The target was the uncharacterized 11.3 kDa protein encoded in the lys 3' region of Haemophilus phage HP1. Its binding site combined helical surfaces rich in small and nonpolar side chains with loops that exposed their backbone.

Target sequence: MEKTQAQSLLEKLTGNLKDSVTLNVAGVDFTFIRDNAAYDQMLNDIESNNKVTPIKDYLLAIVAREQKEALLEIIHVPTLAAQLAAKVNEVFVPEIQITVKN

Starting minibinder, 94 residues: SEQERKNREIQAAIRGLLAGISDAYEVEGEPYRDRDDGDDFYLFKLTSDTASASEIKRAAEAVVAAMEARNYNATAIRLANNSFLIVVSEKDNN

This is the structural model for those sequences.
């Protein structure tokens, strides 16, 4: 019995992907929780010429609820939002092999 | 505007660097409109229809290194197998 493409992808997602990532920022830990809908919103906002800061909004939407106020106090430090998103996306945006079937 | 001029300068530099590596990469960017009174940001979407995920990662890293050599802050954020967002900003004492 052969696995379907969906079963193979599901096994990769459930076996190899984390649902959260914790980053230490100057001695303070921030935990970010995978939220694919929030990620899709960030991509749409980047593409739509939105006047809001989509990267900051994304991080604030996915940080652990009890840490949101602390993140708000530091998220505007120059370059910090981009640096956090880069580390978060190393975990949440994995390289996924997609094969065209002849 | 000065922001638009700087965007064109940075975009040209990034495109020139990538062309020196290969013709596999496309870059399009625009100034980031910031409400927080922070530094100006310049956002560039780096994509490729043909480069592997590892190849475009190395290209993004080369772009970051080149922007840092030009005295910018730069960060590469993977968006998908075939795309990165490059976030460029001026340093505070520029």
């Amino acid at each position: 019995m052969e696995k379907t493409q969906a079963q193979s992808l599901l096994e990769k997602l459930t076996g190899n992907l984390k649902d959260s990532v914790t980053l230490n920022v100057a001695g303070v830990d921030f935990t970010f929780i995978r939220d694919n809908a929030a990620y899709d919103q960030m991509l749409n906002d980047i593409e739509s010429n939105n006047k809001v800061t989509p990267i900051k909004d994304y991080l604030l939407a996915i940080v652990a609820r009890e840490q949101k106020e602390a993140l708000l106090e530091i998220i505007h430090v120059p370059t910090l939002a981009a640096q956090l998103a880069a580390k978060v996306n190393e975990v949440f945006v994995p390289e996924i092999q997609i094969t065209v079937k002849n | 505007s000065e922001q638009e001029r700087k965007n064109r300068e940075i975009q040209a530099a990034i495109r020139g660097l990538l062309a020196g590596i290969s013709d596999a990469y496309e870059v399009e960017g625009e100034p980031y409109r910031d409400r927080d009174d922070g530094d100006d940001f310049y956002l560039f979407k780096l994509t490729s229809d043909t480069a592997s995920a590892s190849e475009i990662k190395r290209a993004a890293e080369a772009v970051v290194a080149a922007m840092e050599a030009r005295n910018y802050n730069a960060t590469a954020i993977r968006l998908a197998n075939n795309s990165f967002l490059i976030v460029v900003s001026e340093k505070d004492n520029n």

All structures and effects on binding described here came from computation, with none measured experimentally. Each step mutated the parent, the best binder up to that point.

## Step 1: Asn81

Binder asparagine 81 was mutated to serine. This loop residue had touched target Glu95 and hydrogen-bonded to the Ile96 backbone. The mutation was predicted to be tolerated, and the parent stayed. Serine preserved both contacts and also bonded to the target's Pro94 backbone, so a smaller polar group apparently sufficed.

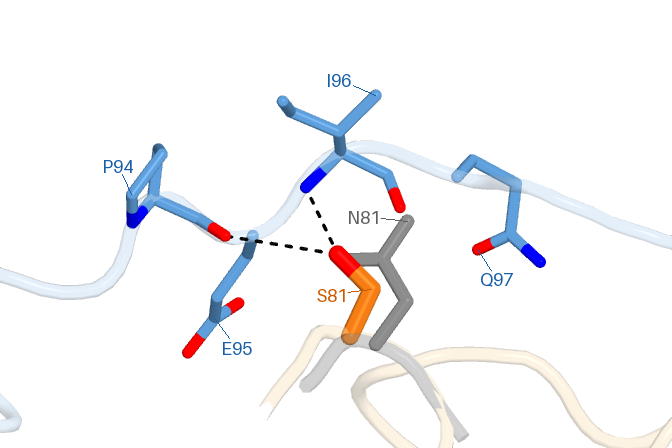
Asparagine 81 (gray) to serine (orange), with target Pro94, Glu95, Ile96 and Gln97 in blue. The close-ups each come from a single predicted structure, whose polar contacts are dashed; the text counts only contacts that most of the models share.

## Step 2: Asn73

In binder strand 3, asparagine 73, which rested on target Thr79, was changed to glutamine. The variant ranked level with the parent and was set aside. The longer amide met the same threonine, suggesting that extra reach offered little.

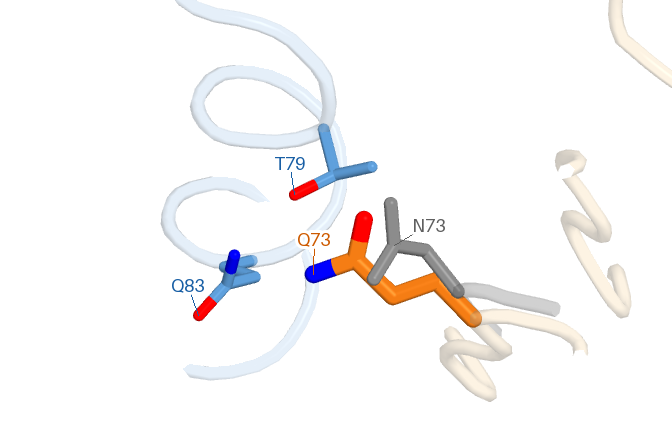
Asparagine 73 to glutamine, near target Thr79 and Gln83.

## Step 3: Asn81

Asparagine 81 to lysine replaced the binder's amide beside target Glu95 and Ile96. Predicted affinity was far lower, and the parent was retained. Lysine only grazed target Ile96 and Gln97, and the backbone hydrogen bond vanished. Its long, charged side chain probably could not settle against this loop.

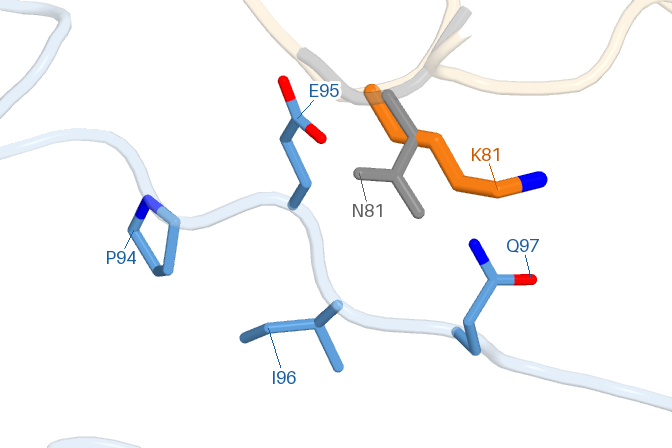
Asparagine 81 to lysine, beside target Pro94 through Gln97.

## Step 4: Asp36, Ser54 and Thr75

This step combined aspartate 36 to histidine, serine 54 to arginine and threonine 75 to glutamine. The first two, in a binder loop and helix 2, had scarcely reached the target, while the threonine touched target Ala82. The set was predicted to be harmless but was not kept. Histidine met target His76, arginine formed a salt bridge with Glu95, and glutamine added Gln83. Contacts lost by binder Tyr32 and Arg35 may have offset these gains.

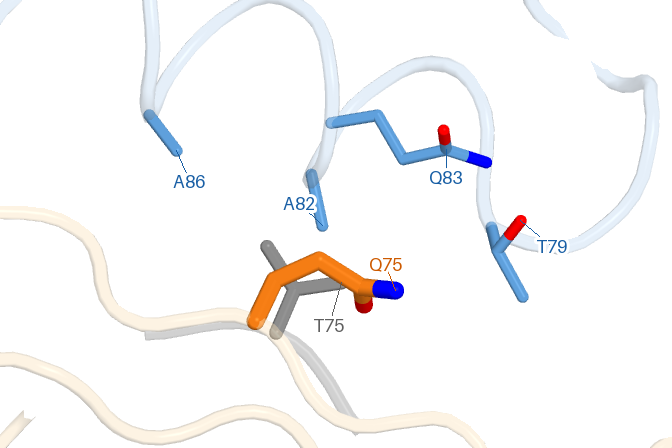
Threonine 75 to glutamine, with target Thr79, Ala82, Gln83 and Ala86.

## Step 5: Ala76

Alanine 76, a strand 3 residue that merely brushed target Ala86, became methionine. The ranking hardly moved, leaving the parent in place. Methionine was equally peripheral, so its added nonpolar surface probably went unused.

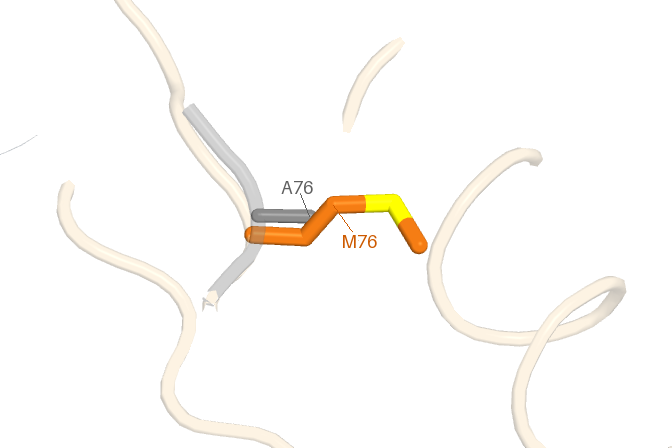
Alanine 76 to methionine, with no target residue near enough to draw.

## Step 6: Thr75, Arg78 and Asn81

Threonine 75 to phenylalanine accompanied arginine 78 to lysine and asparagine 81 to arginine. On the target, the threonine had touched Ala82, the arginine Asn89, Val93 and Glu95, and the asparagine Glu95 and Ile96. The variant ranked lower and was dropped. Phenylalanine spread across target Thr79, Ala82 and Gln83, and lysine preserved the Glu95 salt bridge. Binder Arg81 shifted to target Ile98, giving up the Ile96 hydrogen bond, a plausible cost that this combination could not isolate.

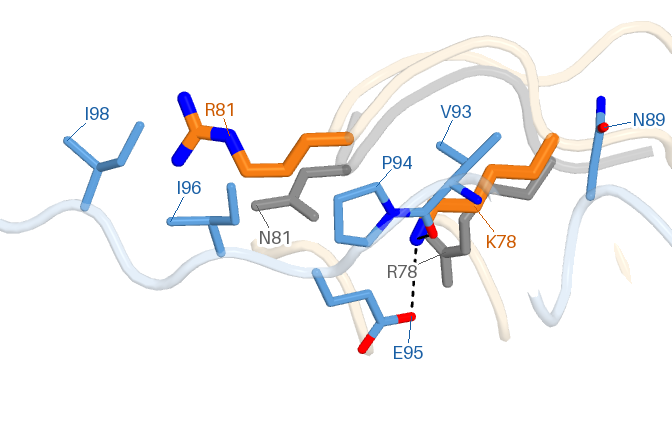
Arginine 78 to lysine and asparagine 81 to arginine, near target Asn89, Val93 through Ile96, and Ile98.

## Step 7: Asp37, Asp39 and Phe41

The mutations were aspartate 37 to asparagine in a binder loop, with aspartate 39 to glutamine and phenylalanine 41 to leucine in strand 2. None of the old residues had touched the target consistently. The variant was predicted to bind more tightly and became the parent. Asparagine hydrogen-bonded to the target's His76 backbone, glutamine lay against Pro78, and leucine met Val52. Neutral amides may be easier to bury here than acids, but no single mutation could be credited.

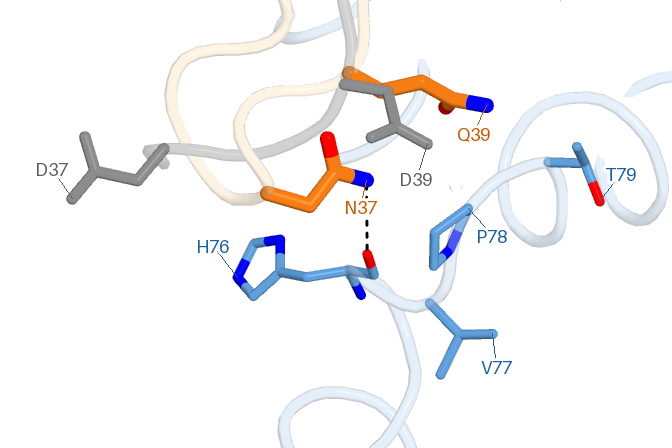
Aspartate 37 to asparagine and aspartate 39 to glutamine, beside target His76 through Thr79.

## Step 8: Lys57, Ile77 and Leu79

Lysine 57 to arginine, in helix 2, joined isoleucine 77 to leucine and leucine 79 to isoleucine, in strand 3. The lysine had skimmed target Glu95, the isoleucine had covered Ala82, Ala85 and Ala86, and the leucine had contacted target Leu43 and Ile46. Predicted affinity was similar, so the parent stood. Arginine paired with target Glu95 and binder Leu77 shifted toward target Ile55 and Asn89, while binder Ile79 retained only a backbone bond to target Tyr39. Gains and losses perhaps cancelled.

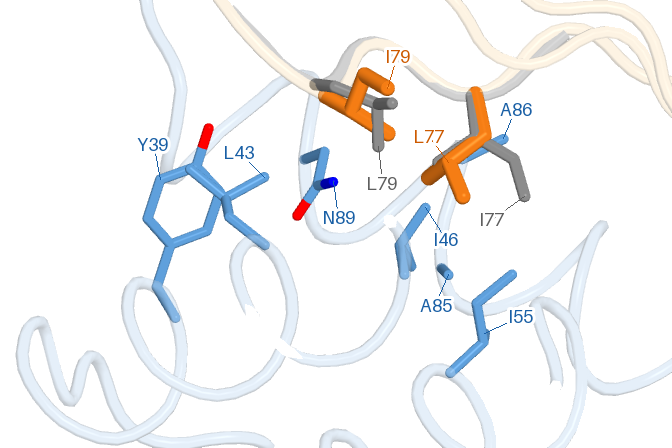
Isoleucine 77 to leucine and leucine 79 to isoleucine, with target Tyr39, Leu43, Ile46, Ile55, Ala85, Ala86 and Asn89.

## Step 9: Thr75

Binder threonine 75, lying on target Ala82, was mutated to histidine. This was predicted to be tolerated and was not carried forward. The ring also reached target Gln83, as glutamine had, but that contact seemed to add little.

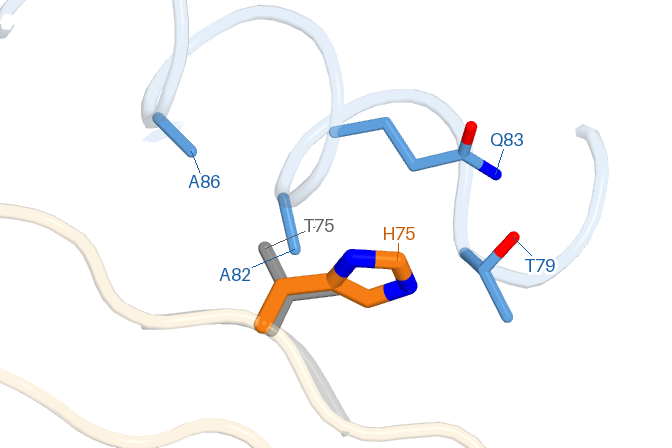
Threonine 75 to histidine, near target Thr79, Ala82, Gln83 and Ala86.

## Step 10: Leu43

In binder strand 2, leucine 43 was changed to isoleucine. It had touched target Lys51 and Val52. The mutation was predicted to be advantageous and entered the parent. Isoleucine kept only the Lys51 contact, so the contacts did not explain the gain. One possibility is that its beta-branched side chain better suited a strand.

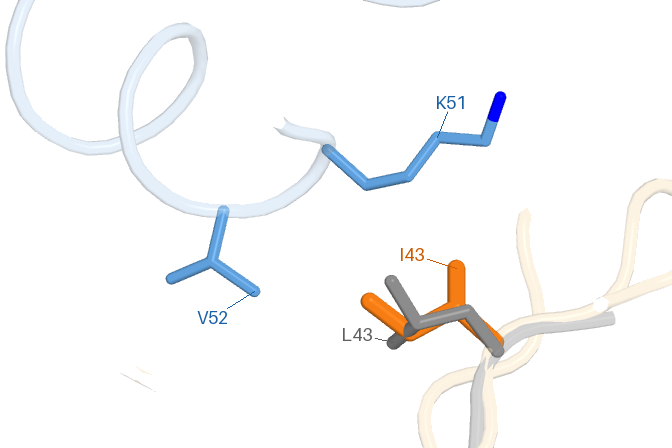
Binder leucine 43 to isoleucine, beside target Lys51 and Val52.

## Step 11: Tyr32

Tyrosine 32 to glutamate altered binder strand 1, where the tyrosine had hydrogen-bonded to target Asn50 and leaned on Val52. Predicted affinity was far higher, making this the new parent. Glutamate nestled against target Asn49, Asn50 and Lys51 and hydrogen-bonded to the backbone of Asn50, Lys51 and Val52. A carboxylate can accept hydrogen bonds from neighboring backbone NH groups, which probably anchored this loop and outweighed a lost salt bridge between binder Lys45 and target Glu47.

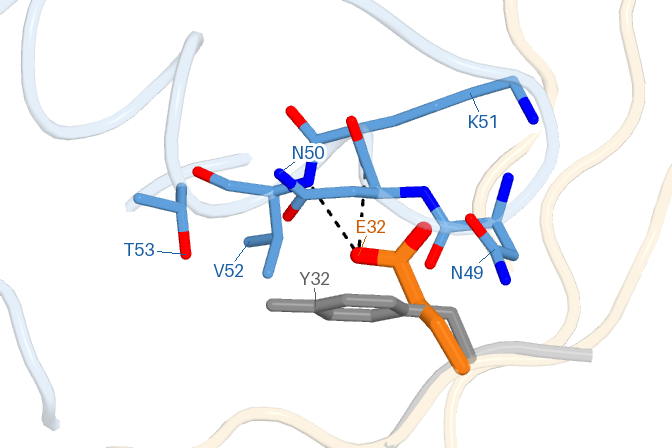
Tyrosine 32 to glutamate, with target Asn49 through Thr53.

## Step 12: Arg78

Arginine 78, in strand 3, was mutated to valine. Its side chain had lain along target Val93 and formed a salt bridge with Glu95. The variant ranked about the same and was not adopted. Valine maintained the backbone bond to target Asn89 and pressed against Asn89 and Val93, suggesting that the salt bridge was dispensable.

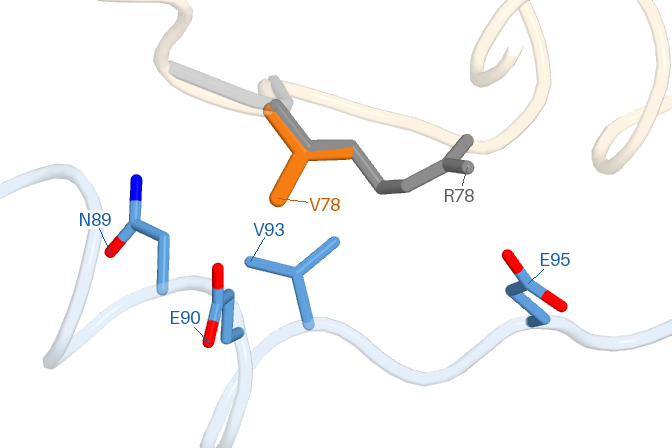
Arginine 78 to valine, near target Asn89, Glu90, Val93 and Glu95.

## Step 13: Arg78

Arginine 78 to serine replaced the same partner of target Val93 and Glu95. This variant was predicted to bind more weakly and was discarded. Only the backbone bond to target Asn89 survived at this position. Since valine also lacked the salt bridge, lost nonpolar contact with target Val93 was the likelier cause.

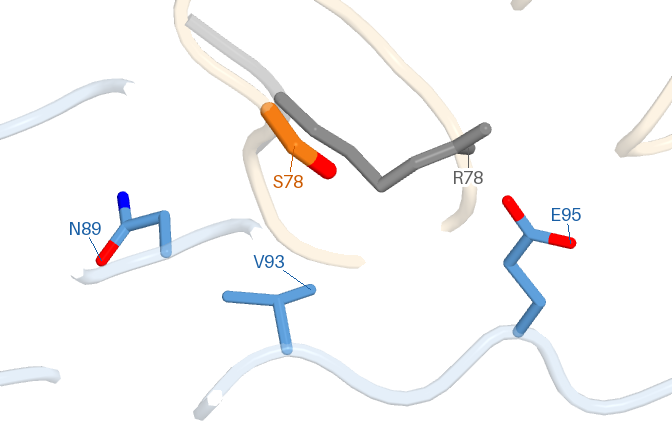
Arginine 78 to serine, with target Asn89, Val93 and Glu95.

## Step 14: Asn37

The binder's loop asparagine 37, hydrogen-bonded to the target's His76 backbone, became tryptophan. The mutation was predicted to be harmful, and the parent remained. Tryptophan still bonded there and covered target His76, Val77 and Pro78, but binder Gln39 lost its hold on that proline. The bulky ring may have crowded out its neighbor.

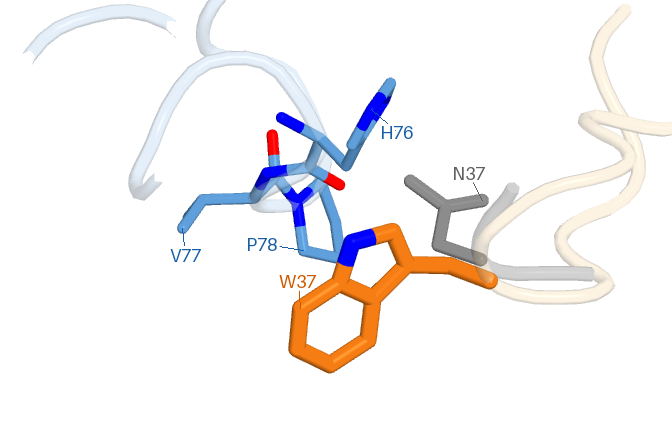
Asparagine 37 to tryptophan, beside target His76, Val77 and Pro78.

## Step 15: Ser54

Serine 54 to threonine changed a helix 2 residue in marginal contact with target Glu95. Predicted affinity was essentially unchanged, and the parent was kept. Threonine hydrogen-bonded to that glutamate, but competition from water may have left little net gain.

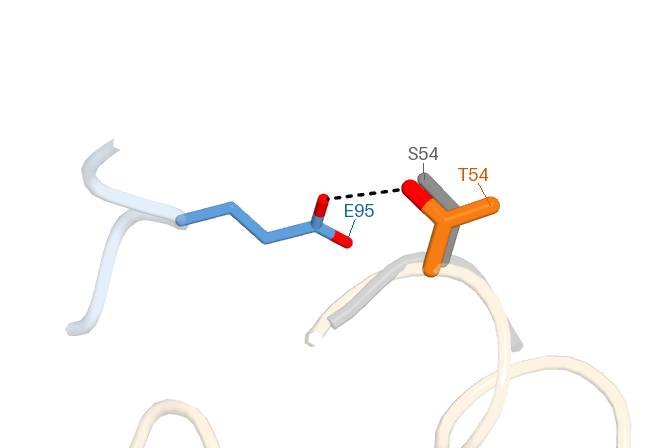
Serine 54 to threonine, near target Glu95.

## Step 16: Asn81

Asparagine 81 to serine was repeated in the current parent, where the amide bonded to the target's Ile96 backbone. It was again predicted to be harmless and was not retained. Serine made the same bond and rested against that isoleucine, apparently an equivalent arrangement.

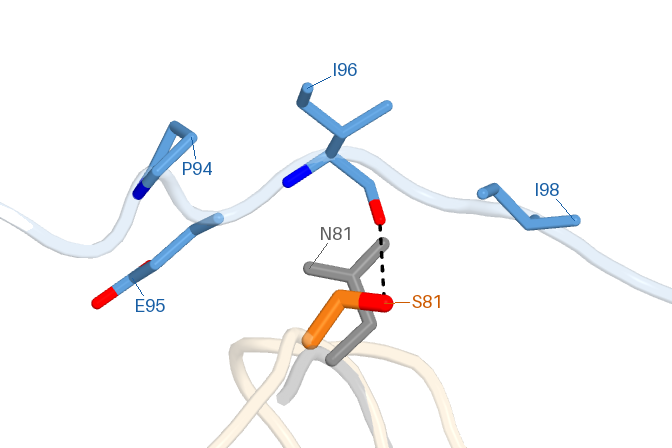
Asparagine 81 to serine, with target Pro94, Glu95, Ile96 and Ile98.

## Step 17: Glu32, Asn37 and Asn81

Glutamate 32 to leucine came with asparagine 37 to methionine and asparagine 81 to tyrosine. The old residues had bonded to target backbone at Asn50 through Val52, His76 and Ile96, respectively. The variant ranked far lower and was rejected. Leucine touched target Lys51, methionine His76 and Pro78, and tyrosine Ile98, but all those hydrogen bonds were gone. Their loss probably mattered, although each mutation's share was unknown.

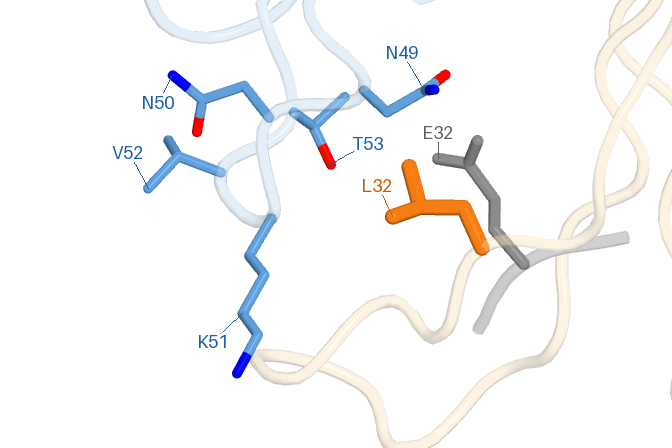
Glutamate 32 to leucine, beside target Asn49 through Thr53.

## Step 18: Asn81

Asparagine 81, the binder's hydrogen-bond partner for target Ile96, was changed to methionine. The variant ranked alongside the parent without replacing it. Methionine lost the bond but stretched along target Val93 through Ile96. Nonpolar contact apparently compensated, whereas lysine had supplied neither the bond nor close packing.

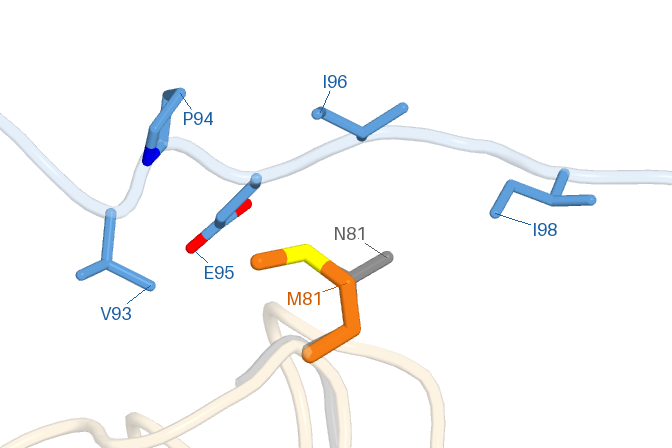
Asparagine 81 to methionine, with target Val93 through Ile96, and Ile98.

## The resulting design

The best design came from step 11 and ranked far higher than the start. It carried aspartate 37 to asparagine, aspartate 39 to glutamine, phenylalanine 41 to leucine, leucine 43 to isoleucine and tyrosine 32 to glutamate.

Final sequence: SEQERKNREIQAAIRGLLAGISDAYEVEGEPERDRDNGQDLYIFKLTSDTASASEIKRAAEAVVAAMEARNYNATAIRLANNSFLIVVSEKDNN

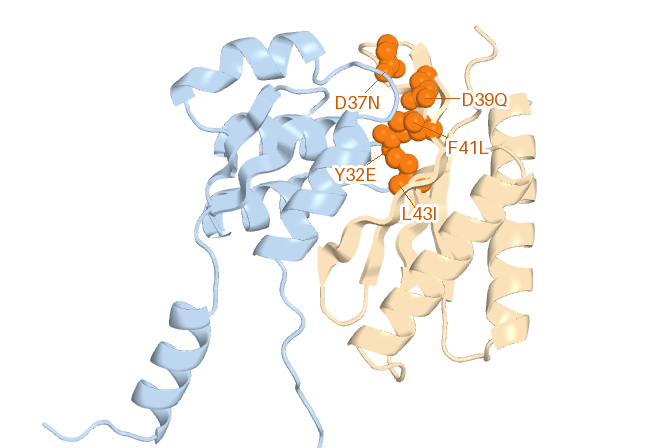
The final complex, with the target pale blue, the binder pale orange and side chains differing from the start as orange spheres.

The predictions favored a binder that hydrogen-bonded to the target's exposed loop backbone, most clearly through glutamate at binder position 32. They also favored isoleucine at 43 and, as a group, neutral amides at 37 and 39 with leucine at 41. In the confidently modelled final interface, binder Ile77 covered the target's helical alanines, while the backbone of binder residues 78 and 79 bonded to target Asn89 and Tyr39.

Binder position 78 appeared to need enough hydrocarbon to reach target Val93, and position 81 either a small hydrogen-bonding group or a flexible nonpolar chain beside target Ile96. Extra polar contacts with target Glu95 brought no evident benefit. In the binder, the predictions argued against lysine at 81, serine at 78, tryptophan at 37, and trading the backbone-binding side chains together for greasier ones.